Mutating a helical minibinder against Anaeromyxobacter CheW

This site on CheW, a chemotaxis adaptor protein from Anaeromyxobacter, posed a mixed chemical problem. Leucines, alanines and other nonpolar residues lay among glycine-containing loops and a few charged side chains, so a binder had to displace water from a surface whose character changed over short distances.

The target sequence was: MDPEGKRESVLLVRAGGRACAIPLSQVIETLRPLPTTPCAGLPPFVLGGAVVRGAAVPVVELGAFLGVAPAPATRFVLVRCGARPAALAVDSVTGVASIAGGDRTATALLGAADGGAIEALGALDGELLVLLRAARIVPDGAWRAITGQEDVA

The starting binder, 69 residues long, was: SKEEIKKLEKEFKKDQKEIEKNFKEAMKELKESGKLTEENKKDAIRLYIAQSILNIVVFLFAKKMILSQ

Folding the sequences together gives this model.
């Protein structure tokens, strides 16, 4: 519930049977899928690392994160995770839209369990949208494993 | 319509089975690789719970959308 009626530009993507929206302010760019090196010991939704402009970034399979079966990815979406970029592997990018804010009451129960990655549920043209907070999708351990930072403690 | 809700219920059940399967596979892989710790076990359980709750709230929200037409 967003009583302000504020509209936000979002990137529309599909992950399995799930339509999702990522605020454009969190999107750096879309890319064709890149070679991804698997990294053992990470959650199964982390595909591994890919090199973007000379730097390793973690790659998350968005459908696997959401618990739906993904199709083979046709795009990576590079997103801001604080100062570090990460890539979301998505089934497809379907466009850009302006949407009103979503219903946060429905997603309040997720709280810490999803790390805050799912901001709200919304709708566009009669289809349910999952509104994402992309910065929260990548687990901290994946960053260390993939970016070459080792936990020596 | 009632047919739309029936389709939505079928999709919810399918997705929940996928979530349960992926959780079991993740736990099996951690055990077989020798990487299962109390921390990553708890993380896998939290993911399973989060995905299950998401599946439920998506179902209820979509059902509400259909019924408000």
């Amino acid at each position: 519930m967003d009583p302000e009626g504020k509209r936000e530009s979002v990137l529309l993507v599909r992950a399995g049977g799930r339509a999702c929206a990522i605020p454009l302010s969190q999107v750096i760019e879309t890319l064709r899928p890149l070679p991804t090196t698997p990294c053992a010991g990470l959650p199964p939704f982390v595909l591994g690392g890919a090199v973007v402009r000379g730097a390793a970034v973690p790659v998350v399979e968005l459908g696997a994160f959401l618990g739906v079966a993904p199709a083979p990815a046709t795009r990576f979406v590079l997103v801001r995770c604080g100062a570090r970029p990460a890539a979301l592997a998505v089934d497809s990018v379907t466009g850009v839209a302006s949407i009103a804010g979503g219903d946060r009451t429905a997603t309040a129960l997720l709280g810490a369990a999803d790390g805050g990655a799912i901001e709200a549920l919304g709708a566009l043209d009669g289809e349910l949208l999952v509104l994402l907070r992309a910065a929260r999708i990548v687990p901290d351990g994946a960053w260390r494993a993939i970016t070459g930072q080792e936990d020596v403690a | 319509s009632k047919e739309e809700i029936k389709k939505l219920e079928k999709e919810f059940k399918k997705d929940q089975k996928e979530i349960e399967k992926n959780f079991k596979e993740a736990m099996k892989e951690l055990k077989e690789s020798g990487k299962l710790t109390e921390e990553n076990k708890k993380d896998a359980i939290r993911l399973y719970i989060a995905q299950s709750i998401l599946n439920i709230v998506v179902f209820l929200f979509a059902k509400k959308m259909i019924l408000s037409q």

All structures and binding changes here came from a prediction model, not from measurement. A script chose the mutations and applied them to the best binder so far, which I call the current lead. Mutated positions always belong to the binder, and CheW residues are marked as the target's.

1. The first design changed glutamate 18 to glutamine in helix 1 and alanine 50 to isoleucine in helix 2. Glu18 had rested against target Ala69, and Ala50 against target Ala113 and Asp114. Predicted recognition of the target was far poorer, and the starting binder stayed the lead. No reliable bound arrangement emerged. A branched isoleucine may have been too bulky for the space around alanine's methyl group, but this design could not separate the two mutations.

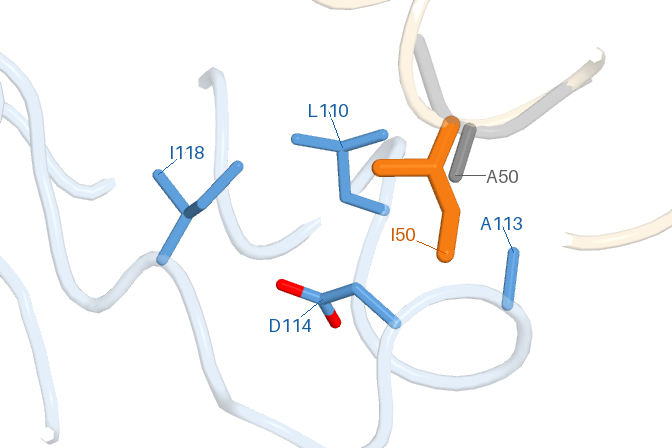
Alanine 50 to isoleucine, with the old side chain in gray, the new one in orange, and target Leu110, Ala113, Asp114 and Ile118 in blue. Dashes in these pictures mark polar contacts in a single prediction; the discussion ignores those that don't recur across predictions.

2. Next came phenylalanine 61 to glutamine in helix 2, where the ring had touched target Asp103, Leu121, Gly122 and Leu128. The prediction marked this as probably a better binder, and it became the current lead. Gln61 kept only the contacts with the two target leucines. Its methylene groups may have supplied enough packing while its amide suited a partly exposed position, though the contacts alone did not explain the gain.

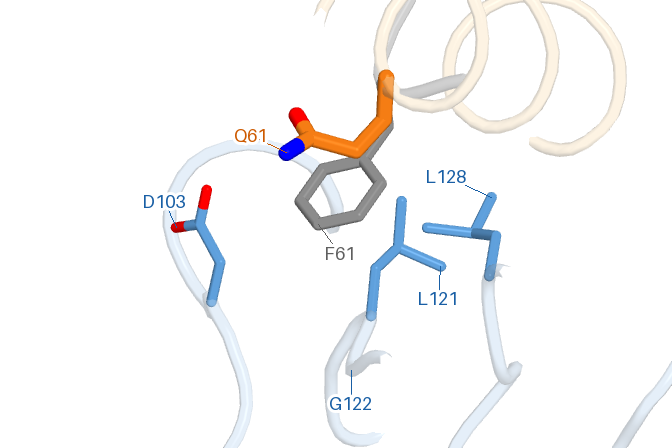
Phenylalanine 61 to glutamine beside target Asp103, Leu121, Gly122 and Leu128.

3. This design combined isoleucine 19 to asparagine with isoleucine 53 to methionine. Ile19 in helix 1 had lain against target Gly67, and Ile53 in helix 2 against target Leu109 and Leu110. Toward CheW, the variant was predicted to be a far worse binder than the current lead and was dropped. Asn19 only grazed target Gly67, while Met53 kept target Leu109 but lost Leu110. Nonpolar packing thinned at both positions, so either mutation could have been responsible.

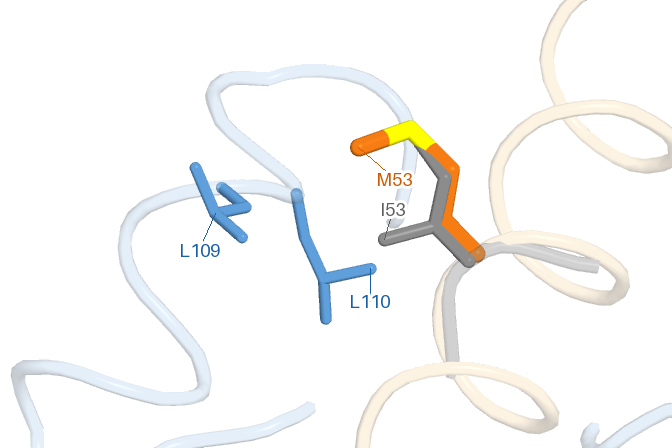
Isoleucine 53 to methionine beside target Leu109 and Leu110.

4. Lysine 7 to glutamate in helix 1 was paired with tyrosine 48 to phenylalanine in helix 2. Neither original residue had made lasting contact with CheW. Relative to the current lead, the modelled interaction was neither stronger nor weaker, and the pair was not kept. The new residues also stayed clear of the target, which probably explained why a charge reversal and a lost hydroxyl together mattered so little.

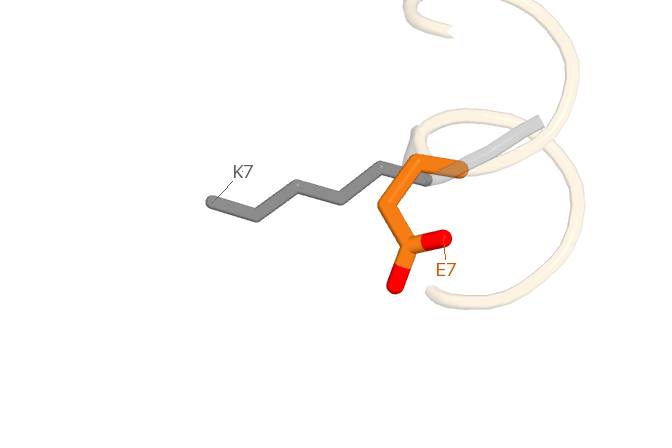
Lysine 7 to glutamate, with no target residue near enough to be drawn.

5. The next mutation was valine 58 to glutamine, at a helix 2 position that had leaned on target Arg18 and Leu128. In the prediction it looked like a far worse binder than the current lead, so valine stayed. The variant could not be placed on CheW with confidence. Valine is compact and nonpolar, and I suspect the longer glutamine put an amide where it could not replace its hydrogen bonds to water.

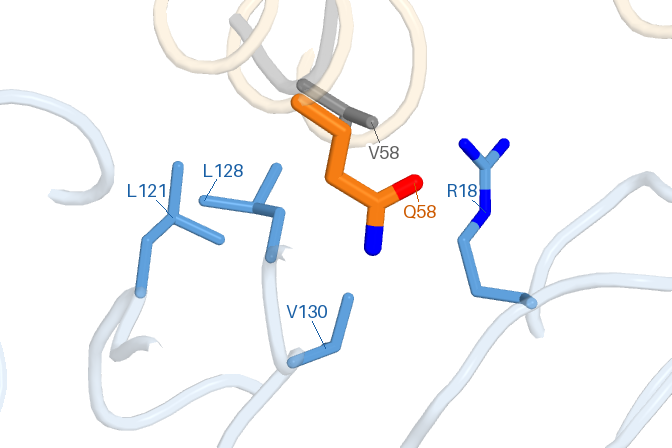
Valine 58 to glutamine, overlaid on the earlier design's pose, with target Arg18, Leu121, Leu128 and Val130.

6. Leucine 54 to tryptophan altered the middle of helix 2, where the leucine had met target Leu66 and Ile118. Computed recognition of CheW was far poorer, and the lead was unchanged. There was no trustworthy complex to inspect. Both side chains are hydrophobic, so the likely difficulty was shape, with a rigid indole needing more room than the leucine had occupied.

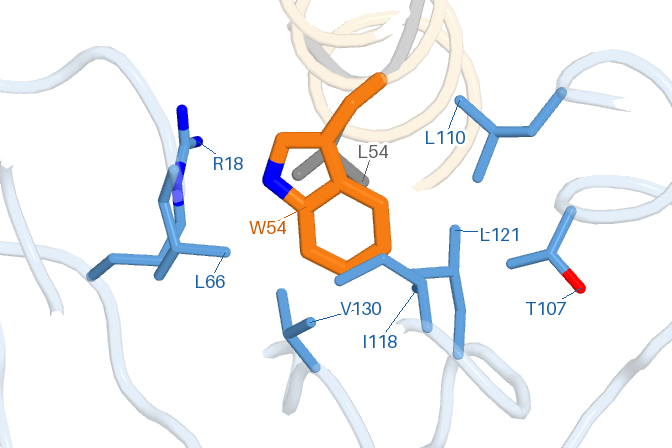
Leucine 54 to tryptophan, overlaid on the earlier design's pose, with target residues including Leu66, Leu110, Ile118 and Leu121.

7. This design changed aspartate 15 to leucine and leucine 47 to aspartate. Asp15 in helix 1 had formed a salt bridge with target Arg18 and touched target Val68, while Leu47 in helix 2 had sat against target Phe45. By prediction it was probably a much worse binder, and it was set aside. No dependable binding geometry was found. Putting a carboxylate against a phenyl ring was a plausible cost, but its effect could not be separated from that of Leu15.

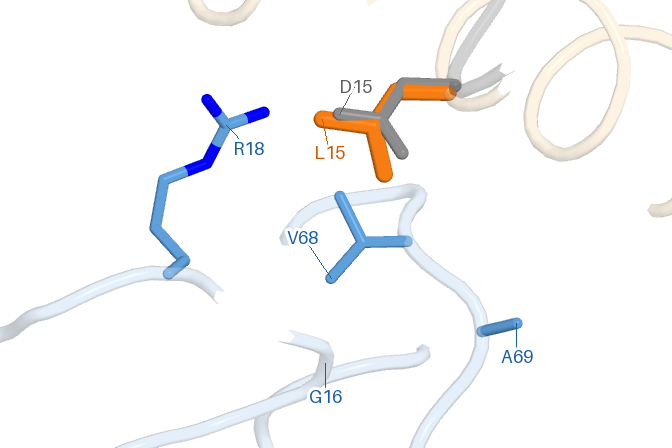
Aspartate 15 to leucine, overlaid on the earlier design's pose, with target Gly16, Arg18, Val68 and Ala69.

8. Valine 58 to glutamine was then combined with glutamine 61 to lysine. Val58 had contacted target Arg18 and Leu128, and Gln61 target Leu121 and Leu128. For this target, the variant was a far worse predicted binder than the current lead and was not kept. Its position on CheW was uncertain. Gln58 alone had caused a similar collapse in design 5, so the only lesson about Lys61 was that it offered no rescue.

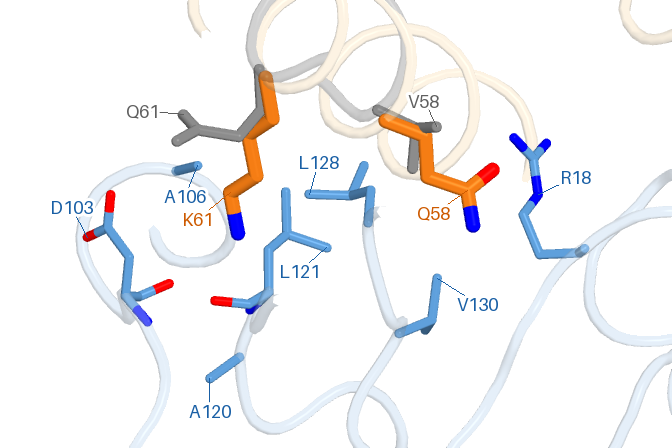
Valine 58 to glutamine and glutamine 61 to lysine, overlaid on the earlier design's pose, with target residues including Arg18, Asp103, Leu121 and Leu128.

9. Methionine 65 to tryptophan changed the far end of helix 2, where the methionine had lain along target Ala123, Gly126, Glu127 and Leu128. Compared with the current lead, the mutation made the predicted interaction much weaker, so methionine stayed. Trp65 touched the same target residues, leaving the loss unexplained by contacts. Perhaps the flexible methionine followed this turn of the target chain more comfortably than a flat ring could.

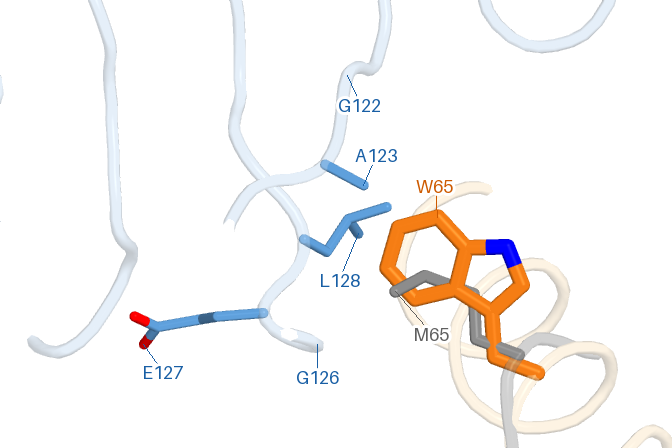
Methionine 65 to tryptophan beside target Gly122, Ala123, Gly126, Glu127 and Leu128.

10. Two helix 1 mutations came together, aspartate 15 to asparagine and leucine 30 to tyrosine. Asp15 had paired with target Arg18 and touched target Val68, whereas Leu30 had no consistent contact with CheW. The modelled variant looked like a better binder and became the current lead. Asn15 gave up the salt bridge but kept target Val68, and Tyr30 brushed target Leu42 and Pro43. Elsewhere, binder Ala26 gained contact with target Pro44, and binder Leu47 with target Phe65. The helices may have settled more closely onto this side of the site, although neither mutation could be credited alone.

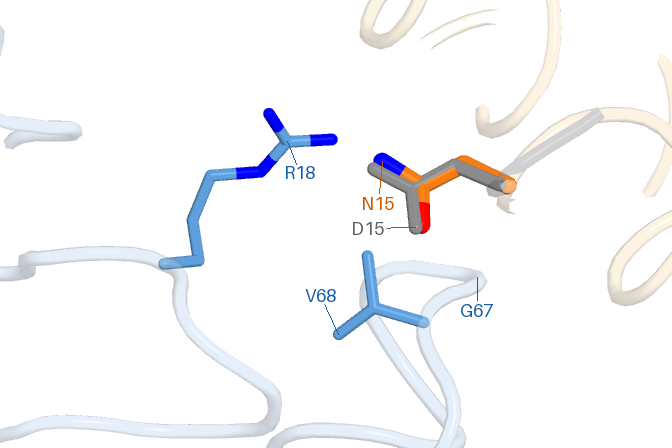
Aspartate 15 to asparagine beside target Arg18, Gly67 and Val68.

11. Alanine 50 to methionine was paired with leucine 54 to alanine, a helical turn away. Ala50 had faced target Ala113 and Asp114, and Leu54 target Leu66 and Ile118. Recognition of the target was predicted to be far poorer, and both mutations were discarded. The model gave no convincing complex. Methionine may have crowded a close approach, alanine may have left a hydrophobic cavity, or both.

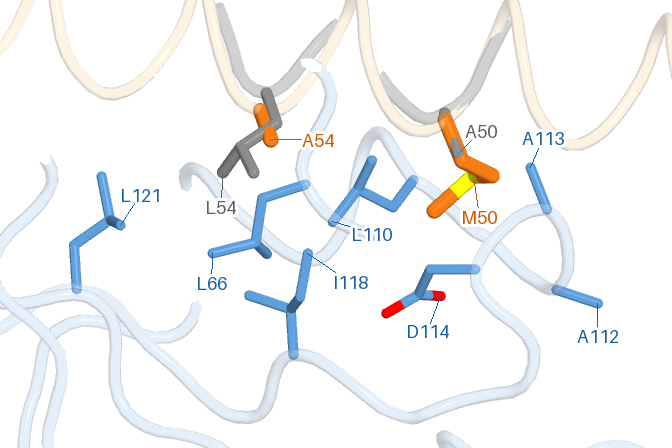
Alanine 50 to methionine and leucine 54 to alanine, overlaid on the earlier design's pose, with target residues including Leu66, Ala113, Asp114 and Ile118.

12. This design changed glutamate 18 to arginine and glutamine 61 back to phenylalanine. In the current lead, Glu18 had touched target Val68 and Ala69, and Gln61 target Leu121 and Leu128. The computed result was probably a neutral change, and the lead stood. Arg18 of the binder kept the same neighbors, and Phe61 regained target Asp103 and Gly122. Binder Val58 traded target Arg18 for Leu121 and binder Met65 gained target Ala123, while binder Asn15 lost target Val68 and binder Leu47 lost target Phe65. Gains toward the end of helix 2 may have offset the losses elsewhere.

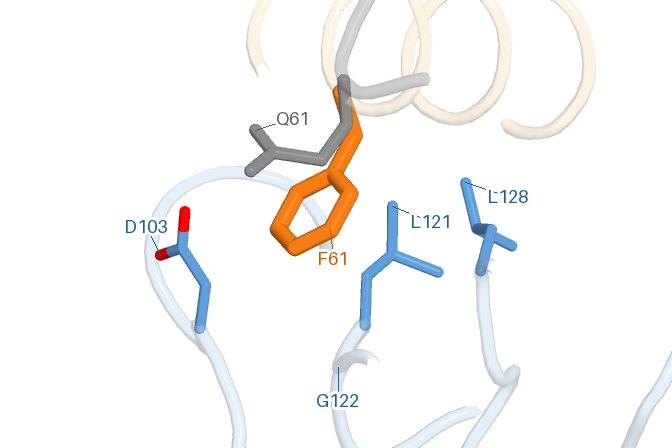
Glutamine 61 to phenylalanine beside target Asp103, Leu121, Gly122 and Leu128.

13. Alanine 50 to glycine came with alanine 62 to aspartate, both in helix 2. Ala50 had sat against target Ala113 and Asp114, while Ala62 had only skimmed target Leu128. Against CheW, the variant was expected to bind far worse than the current lead and was dropped. Its contacts could not be read reliably. Glycine removes a packing methyl and tends to destabilize helices, and aspartate would bring charge near a target leucine, so either could have done the damage.

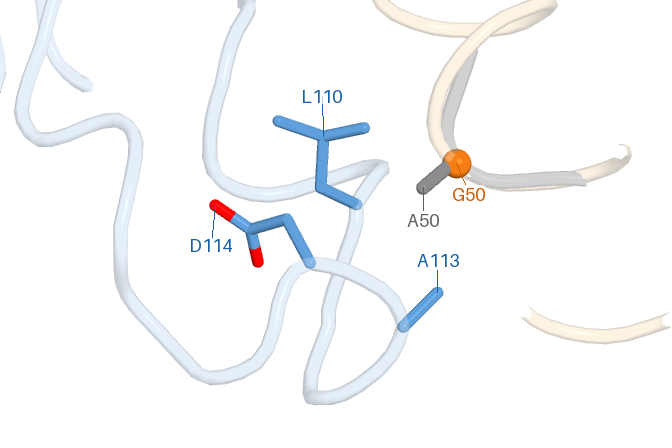
Alanine 50 to glycine, overlaid on the earlier design's pose, with target Leu110, Ala113 and Asp114.

14. Glutamate 18 to glutamine was next made alone, at the position bordering target Val68 and Ala69. Relative to the current lead, it made the predicted interaction weaker, and the lead stayed as it was. Gln18 kept target Ala69, but both it and binder Asn15 lost target Val68. Since glutamine and glutamate are similar in size, a small shift of helix 1 seemed likelier than a clash.

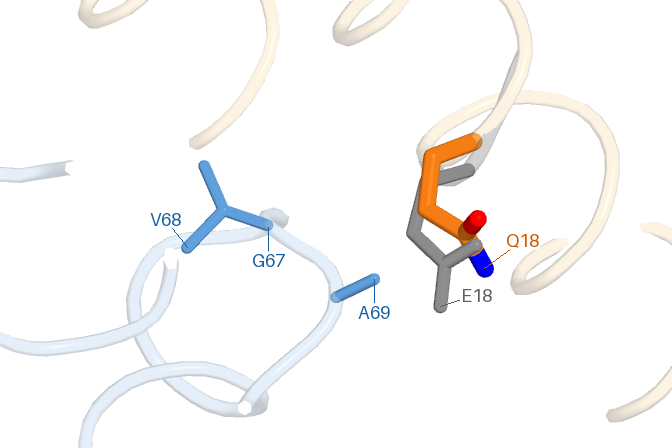
Glutamate 18 to glutamine beside target Gly67, Val68 and Ala69.

15. This design combined glutamine 16 to glutamate with glutamate 18 to glutamine. Gln16 in helix 1 had no stable contact with CheW, while Glu18 had met target Val68 and Ala69. The variant looked like a better binder in the prediction and became the current lead. Gln18 now held both target residues, and Glu16 stayed off the interface. Comparison with design 14 showed that Glu16 made the difference when Gln18 was present. It presumably acted indirectly, perhaps through the stability or positioning of helix 1.

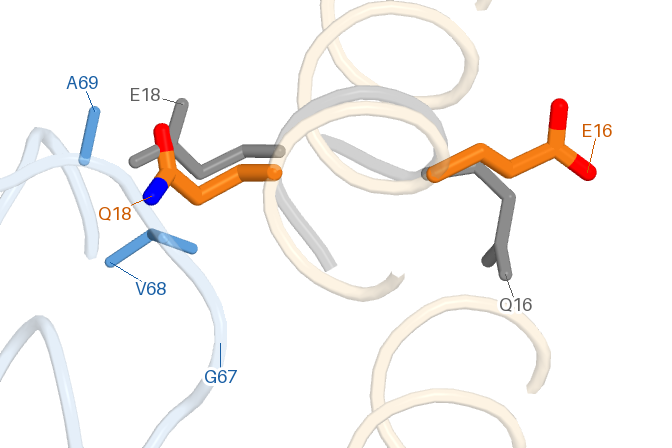
Glutamine 16 to glutamate and glutamate 18 to glutamine, with target Gly67, Val68 and Ala69.

16. Asparagine 15 to aspartate was paired with glutamine 51 to leucine. Asn15 had touched target Val68. Gln51 in helix 2 had hydrogen bonded to the backbone of target Ala64 and Phe65 and rested on target Leu66 and Gly67. Modelled recognition of CheW was far poorer, and neither mutation was kept. Asp15 restored the salt bridge to target Arg18, but Leu51 retained only target Leu66. Binder Gln18 reached target Gly67 and binder Asn22 bonded to the backbone of target Ala64, while binder Leu54 lost target Leu66 and binder Val58 lost target Leu128. Because earlier leads had tolerated Asp15, losing the Gln51 hydrogen bonds was the likelier cause.

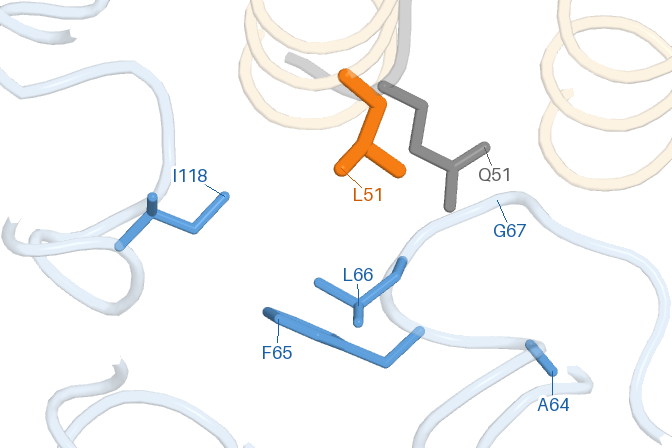
Glutamine 51 to leucine beside target Ala64, Phe65, Leu66, Gly67 and Ile118.

The best overall was design 15, which had a confidently modelled interface and was predicted to bind far better than the start. It carried Asn15, Glu16, Gln18, Tyr30 and Gln61 as its new residues.

Its sequence was: SKEEIKKLEKEFKKNEKQIEKNFKEAMKEYKESGKLTEENKKDAIRLYIAQSILNIVVFLQAKKMILSQ

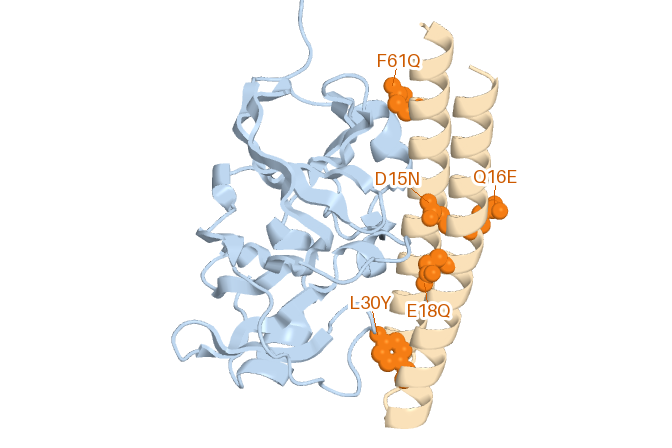
The whole final complex, with CheW in pale blue, the binder in pale orange, and side chains that differ from the start as orange spheres.

The predictions favored a closely fitted, mostly nonpolar face on helix 2. Binder Leu47 covered target Phe45 and Phe65, Ile53 met target Leu109 and Leu110, and Leu54 met target Leu66 and Ile118. Further along, binder Val57, Val58 and the flexible Met65 covered the region around target Leu121 and Leu128. Position 50 appeared to need a small alanine, although its replacements always came with a second mutation. Polar side chains suited particular spots, with Gln51 bonding to the target backbone and Gln61 improving on phenylalanine as a single mutation.

On helix 1, the predictions favored Asn15, Gln18 and Ile19 along the target loop from Gly67 to Ala69, with Gln18 favored only alongside Glu16. Binder Ala26, Glu29 and Tyr30 met the target loop from Gly41 to Pro44, and the salt bridge to target Arg18 was dispensable. The clearest things to avoid were tryptophan at binder position 54 or 65 and glutamine at 58. On the weaker evidence of paired mutations, the predictions also argued against charge at 47, resizing Ala50 and removing the amide at 51.